The binder covers a patch of β-strands on its target, along with neighboring loops and the edge of a helix. The target is a DUF4258 domain-containing protein from Thermodesulfobacteriota, and the binder is a nanobody. All structures and outcomes here come from computation, not measurement.

Target sequence: MSQLEWIKAIEEGAVEWSAHALKTMFERDISREAVTHVIRTGEVIEEYPEDRPFPSTLILGFWQNKPLHAVTAYDTAGGRLYIITAYAPDERHFQPDWKVRRIK

Starting nanobody: QVQLVESGGGLVQPGGSLRLSCAASGFISGYAIWSWVRQAPGEGFEWVSSILGDFGTYDGDSAKGRFTTSRDDAKNTLYLQMSNLQPEDTGVYYCATRQPLPGSGVLESWGQGTQVTVSS

Predicted starting complex, target first:
């Protein structure tokens, strides 16, 4: 159900982008379109329901056959999705499925 | 790992003020969640306030109208300005961060806390 709420927020333009996230996305050549695609279609691989002020999630998806992680927080009462950051997972820290962290 | 050190606690009379600081050693990203959490004697943890990246400050019920949270990126320090303190504000005040890092997932760090005592 949360992902349906996130899709609705994206469709309604109820999305807040961190200025720092936008800067790093630009530096990493990650578009807003890529991130919203990942949020709509991706798989939740980590959840942090106790996060305050809002619960947060780590989402894995793919854009043009490349893996992306998106970190979001969702204000249920306000119906707003916050994009905290996005990045491409690397092979040094994640197994080939991009979900399981490599052991040090 | 980021190390967090709180300071500024002490004994204050009811109605008084204190300014708490939380100095970080290490990198704190601009999209980190940086929080104050407190624990009264014999009770669980209570969320006081957070700065959610560059989106702004979010206050718990106990903080609204009395406490102001701010962040100084140049000094790598979080502040809690407390005013009109009352005995029920007594407790240990902790600073905590959560920040998503590509290689570490979500890094969470806590300080050791600073004691605030409001008593006549």
């Amino acid at each position: 159900m949360s992902q349906l709420e996130w899709i609705k927020a994206i469709e309604e333009g109820a999305v807040e982008w961190s200025a720092h996230a936008l800067k790093t996305m630009f530096e990493r050549d990650i578009s807003r379109e890529a991130v919203t695609h990942v949020i709509r279609t991706g798989e939740v691989i980590e959840e942090y329901p106790e996060d305050r002020p809002f619960p947060s999630t780590l989402i894995l998806g793919f854009w043009q056959n490349k893996p992306l992680h998106a970190v979001t927080a969702y204000d249920t009462a306000g119906g707003r999705l916050y994009i905290i950051t996005a990045y491409a997972p690397d092979e040094r820290h994640f197994q080939p499925d991009w979900k399981v962290r490599r052991i040090k | 790992q980021v190390q967090l050190v709180e300071s500024g606690g002490g004994l204050v009379q009811p109605g008084g003020s204190l300014r708490l600081s939380c100095a970080a050693s290490g990198f704190i990203s601009g999209y980190a969640i940086w929080s104050w959490v407190r624990q009264a004697p014999g009770e669980g943890f209570e969320w006081v306030s957070s700065i959610l990246g560059d989106f702004g400050t979010y206050d718990g019920d106990s903080a609204k109208g009395r406490f102001t949270t701010s962040r100084d990126d140049a000094k790598n320090t979080l502040y809690l300005q407390m005013s009109n303190l009352q005995p029920e504000d007594t407790g240990v005040y902790y600073c905590a961060t959560r920040q998503p890092l590509p290689g570490s997932g979500v890094l969470e760090s806590w300080g050791q806390g600073t004691q605030v005592t409001v008593s006549s």

Numbering runs sequentially along each chain, not by an antibody scheme. Changed residues are always the binder's, and the partners they touch are the target's. Each trial is compared with the template, the best design so far, and only improvements are carried forward.

In the CDR3 loop, Pro100 rests on the target's Val71 and Thr85, and Val106 on Tyr48. True or false: Pro100Phe with Val106Ser would boost affinity? True, predicted affinity goes up, and both enter the template. Phe100 reaches Tyr48, Val71 and Ile84, while Ser106 hydrogen-bonds to Tyr48. A broad ring plausibly suits these largely nonpolar strand residues, though either change could be responsible.

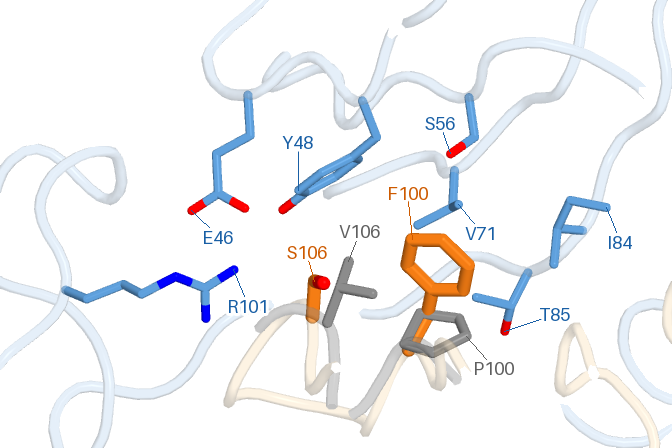
Pro100Phe and Val106Ser, with old side chains gray and new ones orange, beside target Tyr48, Val71 and Ile84 in blue. Throughout, dashed lines are the polar contacts of just the one model drawn; the discussion ignores those that don't recur across predictions.

Tyr31 in CDR1 touches His20, Ile84 and Thr85, and Ser50 in CDR2 hydrogen-bonds to the backbone of Arg52. Would Tyr31Glu with Ser50Glu leave binding unaffected? No, modelled binding drops sharply. The contacts persist, and Glu31 even adds hydrogen bonds to Thr24 and Thr85. The cost may lie in partly burying two negative charges.

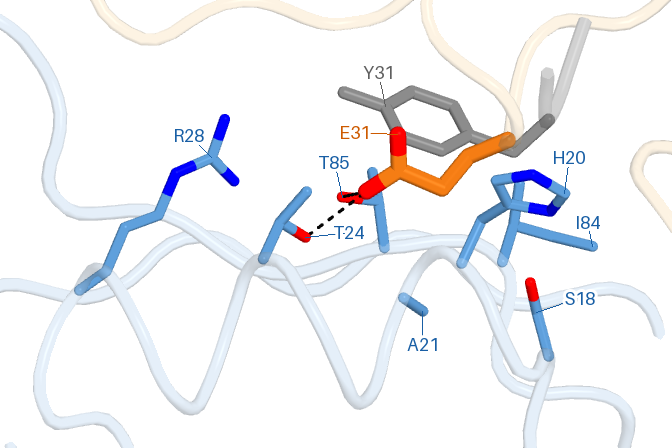
Tyr31Glu beside target His20, Thr24, Ile84 and Thr85.

Arg98 in CDR3 leans on Tyr48 and forms a salt bridge with Asp51, while Ser106 bonds to Tyr48. Does Arg98Leu with Ser106Ala enhance binding? No, it greatly reduces predicted binding. Leu98 still touches Asp51 and Ala106 touches Tyr48, but neither side chain can make polar bonds, which probably contributes.

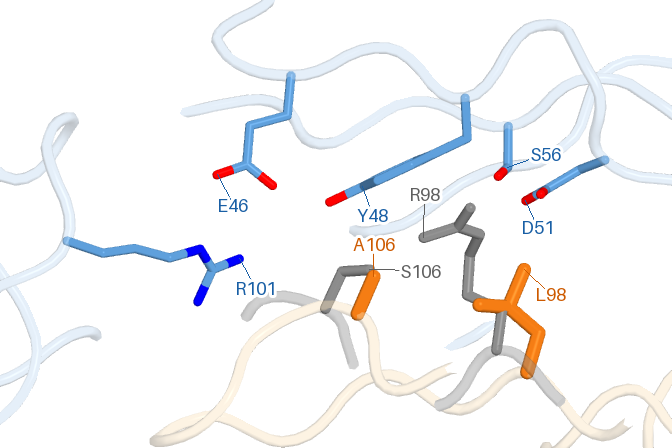
Arg98Leu and Ser106Ala near target Tyr48 and Asp51.

Suppose Arg98Lys alters that salt-bridging residue, and Pro102Leu replaces a CDR3 proline lying against Arg28 and Tyr87. What happens to binding? It is predicted to weaken. Both new residues keep the old partners, salt bridge included, so their contacts don't explain the decline. Elsewhere, the binder's Ser50 loses its bond to Arg52.

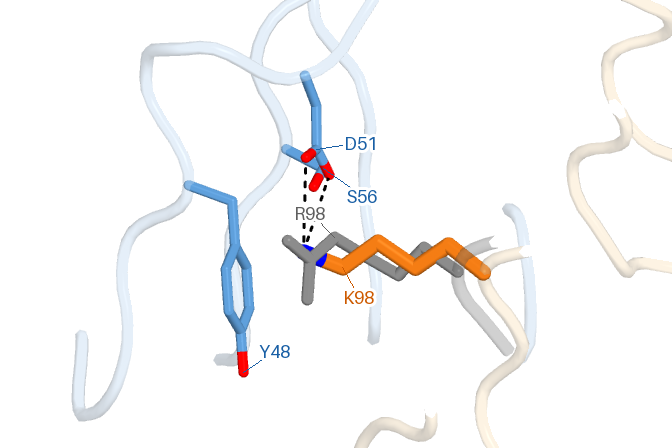
Arg98Lys near target Tyr48, Asp51 and Ser56.

Leu52 in CDR2 nestles among Pro53, Phe54, Tyr82 and Ile84, and the backbone of Gly103 in CDR3 bonds to His93. Does Leu52Ile with Gly103Phe undermine what the template does well? Yes, computed binding falls. Ile52 loses Tyr82 and Ile84, perhaps because it branches closer to the backbone. Phe103 touches Asp90 and His93 but lacks the hydrogen bond.

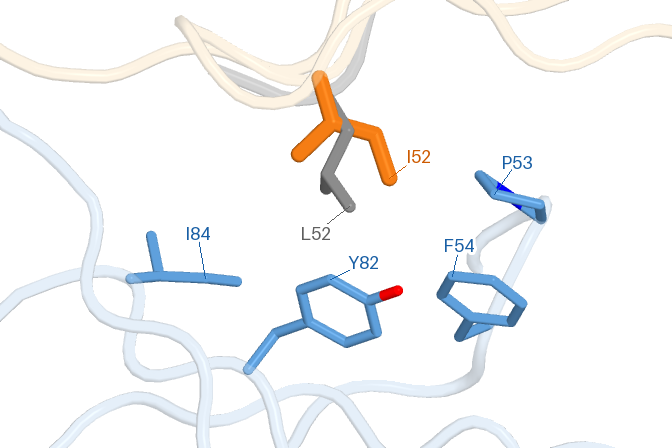
Leu52Ile among target Pro53, Phe54, Tyr82 and Ile84.

Asp54 in CDR2 hydrogen-bonds to Ser18, His20 and the backbone of Ala19 and His20, while Phe100 covers Tyr48, Val71 and Ile84. Is binding diminished by Asp54Leu with Phe100Leu? Yes, predicted binding is greatly diminished. No reliable arrangement of the complex emerges, so the new contacts are unknown. Aspartate often caps the exposed backbone at the start of a helix, and losing such a cap is one possible cause.

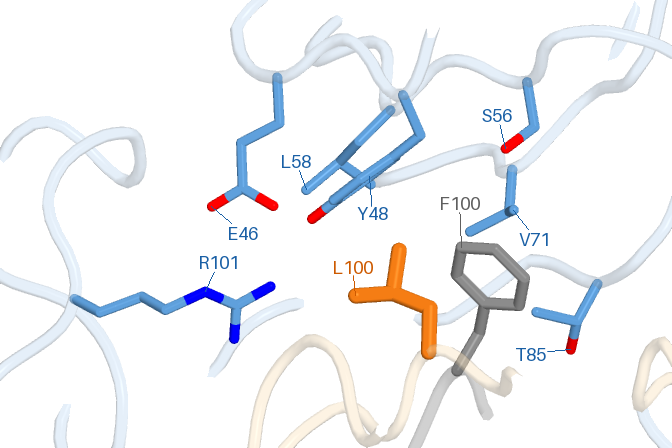
Phe100Leu near target Tyr48, Leu58 and Val71.

Tyr31 lies on His20, Ile84 and Thr85, and Leu52 on Pro53, Phe54, Tyr82 and Ile84. True or false: Tyr31Asn with Leu52Phe would raise affinity? True, modelled affinity rises, and both join the template. Asn31 gives up Thr85 but bonds to the backbone of Ile84, while Phe52 keeps leucine's partners and adds Ala73. The new bond, the fuller packing or both may help.

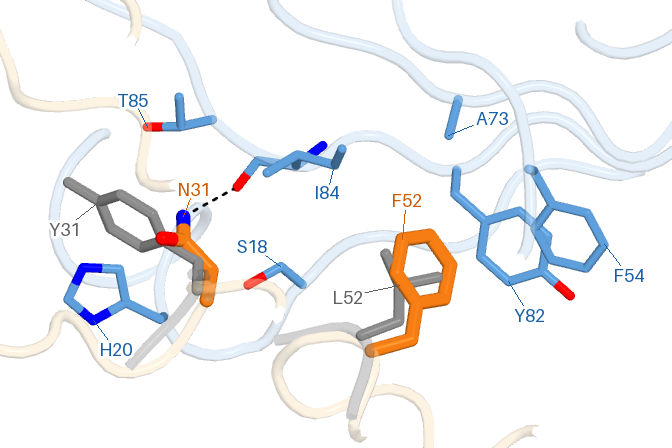
Leu52Phe and Tyr31Asn near target His20, Phe54, Ala73 and Ile84.

Phe55 in CDR2 spreads over Glu16, Trp17, Ser18 and Tyr82, and Phe100 now meets Val71 and Ile84. Would Phe55Gly with Phe100Tyr leave binding as it is? No, predicted binding falls steeply. Tyr100 keeps its packing and bonds to Asp51, but Gly55 makes no lasting contact, and the binder's Asn31 loses its bond to Ile84. The missing ring at 55 seems the likelier cause.

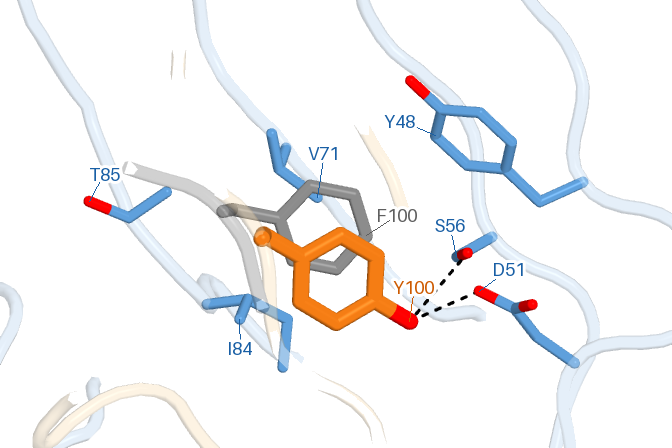
Phe100Tyr near target Tyr48, Asp51, Val71 and Ile84.

In CDR3, Leu101 grazes Tyr87 and Pro102 rests on Arg28. Does Leu101Arg with Pro102Lys enhance binding? No, computed binding is about the same. The new arginine also only brushes Tyr87. Lys102 puts a positive charge near the target's Arg28, a repulsion that water may soften.

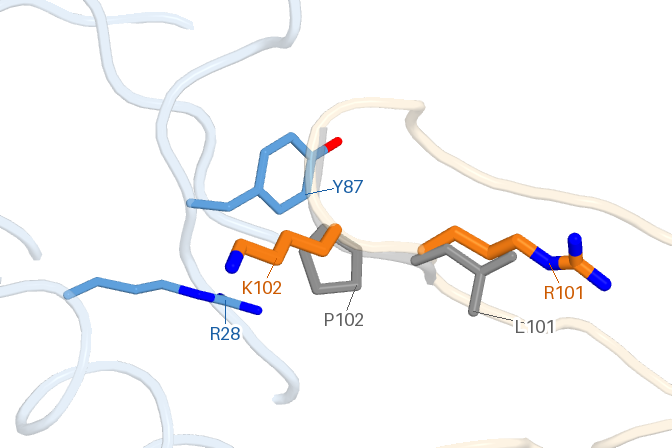
Pro102Lys and Leu101Arg near target Arg28 and Tyr87.

Suppose Tyr58Asn removes a CDR2 ring from Pro53 and Phe54, and Arg98Ser shortens the side chain touching Tyr48 and Asp51. How does binding respond? It is expected to weaken. Asn58 retains only Pro53, and Ser98 hardly reaches Asp51. Lost aromatic packing and the lost salt bridge could each matter.

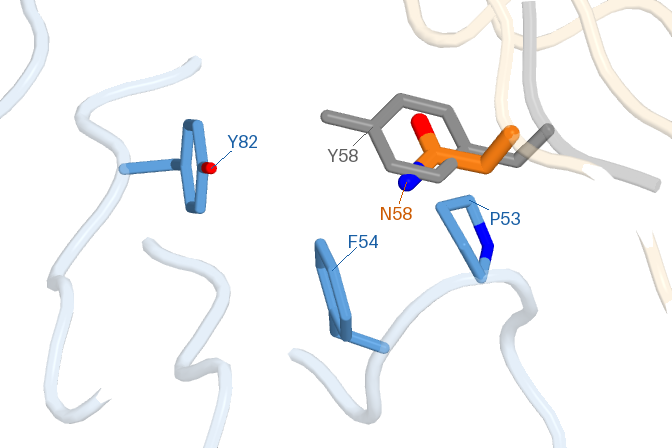
Tyr58Asn beside target Pro53, Phe54 and Tyr82.

Asn31 touches His20 and bonds to Ile84, while the backbone of Gly105 in CDR3 bonds to Tyr87. Does Asn31His with Gly105Trp undermine the template? No, predicted binding keeps pace. His31 meets His20, Ala21 and Thr85, and Trp105 lies across Tyr48, Thr57, Leu58, Val71 and Arg101. The added packing may just offset the lost hydrogen bonds.

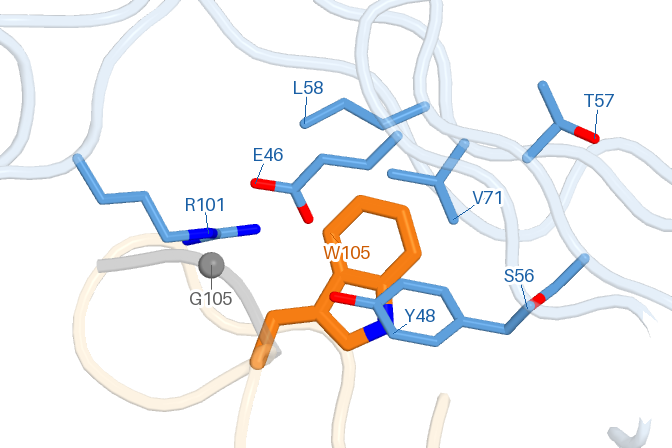
Gly105Trp near target Tyr48, Leu58 and Val71, with the old binder laid onto the new pose.

Leu101 skims Tyr87, and Ser106 now simply rests on Tyr48. Is binding diminished by Leu101His with Ser106Trp? No, modelled binding is enhanced, and the template takes both. Trp106 spans Tyr48 and Ile84 and hydrogen-bonds to Ser56, whereas His101 scarcely meets the target's Arg101. Tryptophan's large ring and polar NH plausibly suit this mixed surface, though it is not tested alone.

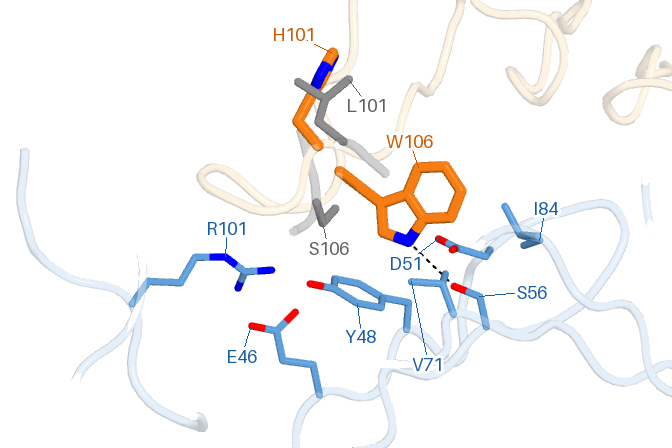
Ser106Trp and Leu101His near target Tyr48, Ser56, Ile84 and Arg101.

Asn31 still bonds to the backbone of Ile84, and Arg98 pairs with Asp51. True or false: Asn31Tyr with Arg98Pro would boost affinity? False; predicted affinity goes far down. Tyr31 touches Ile84 without the bond, and Pro98 has no stable partner. Beyond those losses, proline may distort the base of CDR3.

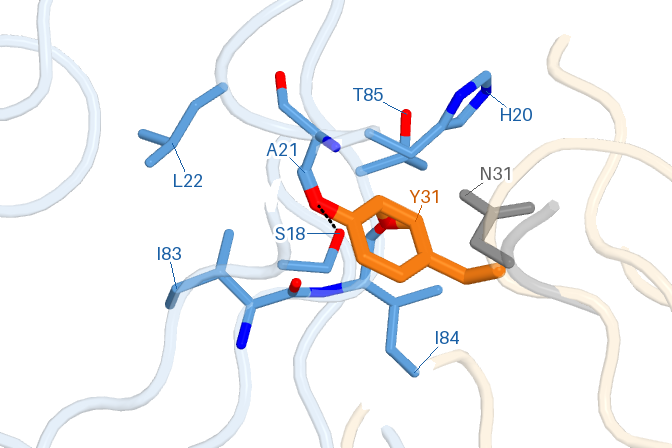
Asn31Tyr near target His20, Ile84 and Thr85.

Tyr58 sits on Pro53 and Phe54 and bonds to Tyr82, while Phe100 now covers Leu58, Val71 and Tyr87. Would Tyr58His with Phe100Tyr leave binding unaffected? Yes, computed binding is essentially unaffected. His58 keeps the packing but not the bond. Tyr100 trades Leu58 for Thr85 and bonds to Tyr87 and Arg101. Keeping rings at both positions may be enough.

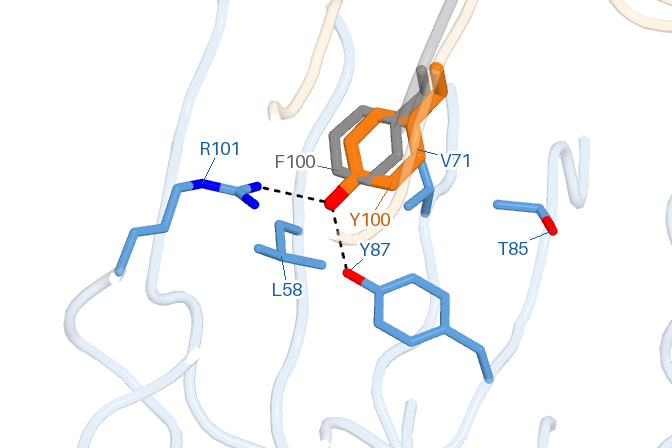
Phe100Tyr near target Val71, Thr85, Tyr87 and Arg101.

Ile33 in CDR1 only brushes Arg52 and Pro53, and Phe100 lies on Leu58, Val71 and Tyr87. Does Ile33Phe with Phe100Trp enhance binding? No, predicted binding stays about level. Phe33 reaches Pro53 and Ile84, and Trp100 adds Tyr48, Thr85 and a bond to Tyr87. The binder's Phe52 loses Ile84, however, so the rings may be competing for the same surface.

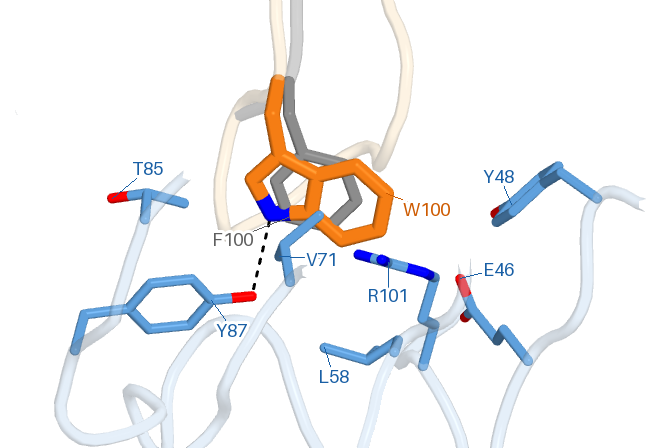
Phe100Trp among target Tyr48, Leu58, Val71 and Tyr87.

Suppose Arg98Trp replaces the partner of the target's Asp51, and Ser104Lys alters a CDR3 residue that grazes the target's Arg101 and Lys104. What happens to binding? Little change is predicted. Trp98 holds no steady contact, and the new lysine only skims Arg101. The salt bridge thus seems dispensable here, perhaps because the binder's Trp106 picks up a bond to Asp51, although that same bond does not rescue the Pro98 variant.

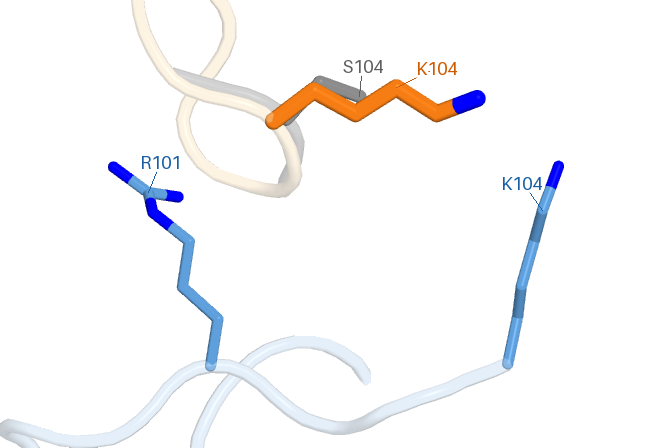
Ser104Lys near target Arg101 and Lys104.

The best design comes from the twelfth trial and is predicted to bind far better than the start, with a confidently modelled interface. Relative to the start, it carries Tyr31Asn, Leu52Phe, Pro100Phe, Leu101His and Val106Trp.

Final nanobody: QVQLVESGGGLVQPGGSLRLSCAASGFISGNAIWSWVRQAPGEGFEWVSSIFGDFGTYDGDSAKGRFTTSRDDAKNTLYLQMSNLQPEDTGVYYCATRQFHPGSGWLESWGQGTQVTVSS

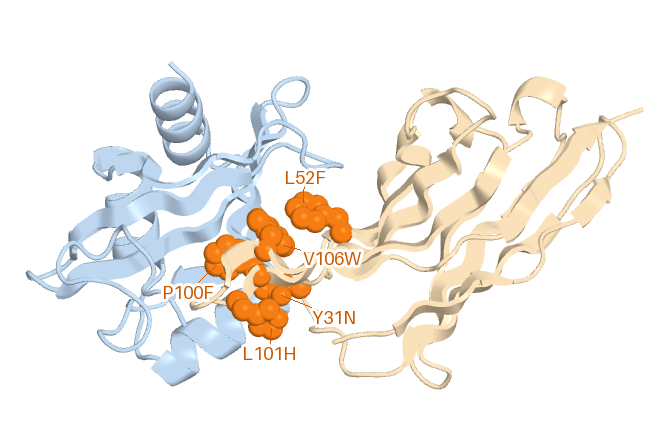
The final complex, with the target pale blue, the binder pale orange and side chains that differ from the start as orange spheres.

The predictions favor aromatic side chains over the target's strands and adjoining loop, though paired changes leave individual credit uncertain. The binder's Phe52 fits against Phe54, Ala73, Tyr82 and Ile84, and its Trp106 against Tyr48 and Ile84. They also favor a ring at binder position 100 over Val71, at 55 over Trp17, and at 58 over Pro53 and Phe54. Among polar residues, they favor short ones that bond to the target's backbone: Asn31 at Ile84 and Asp54 at the start of the helix.

Arginine is the safest choice at binder position 98, opposite Asp51, since only the tryptophan variant keeps pace with it. The predictions argue against glutamates at binder positions 31 and 50 together, against stripping rings from the interface, and against swapping the polar anchors for leucine or proline.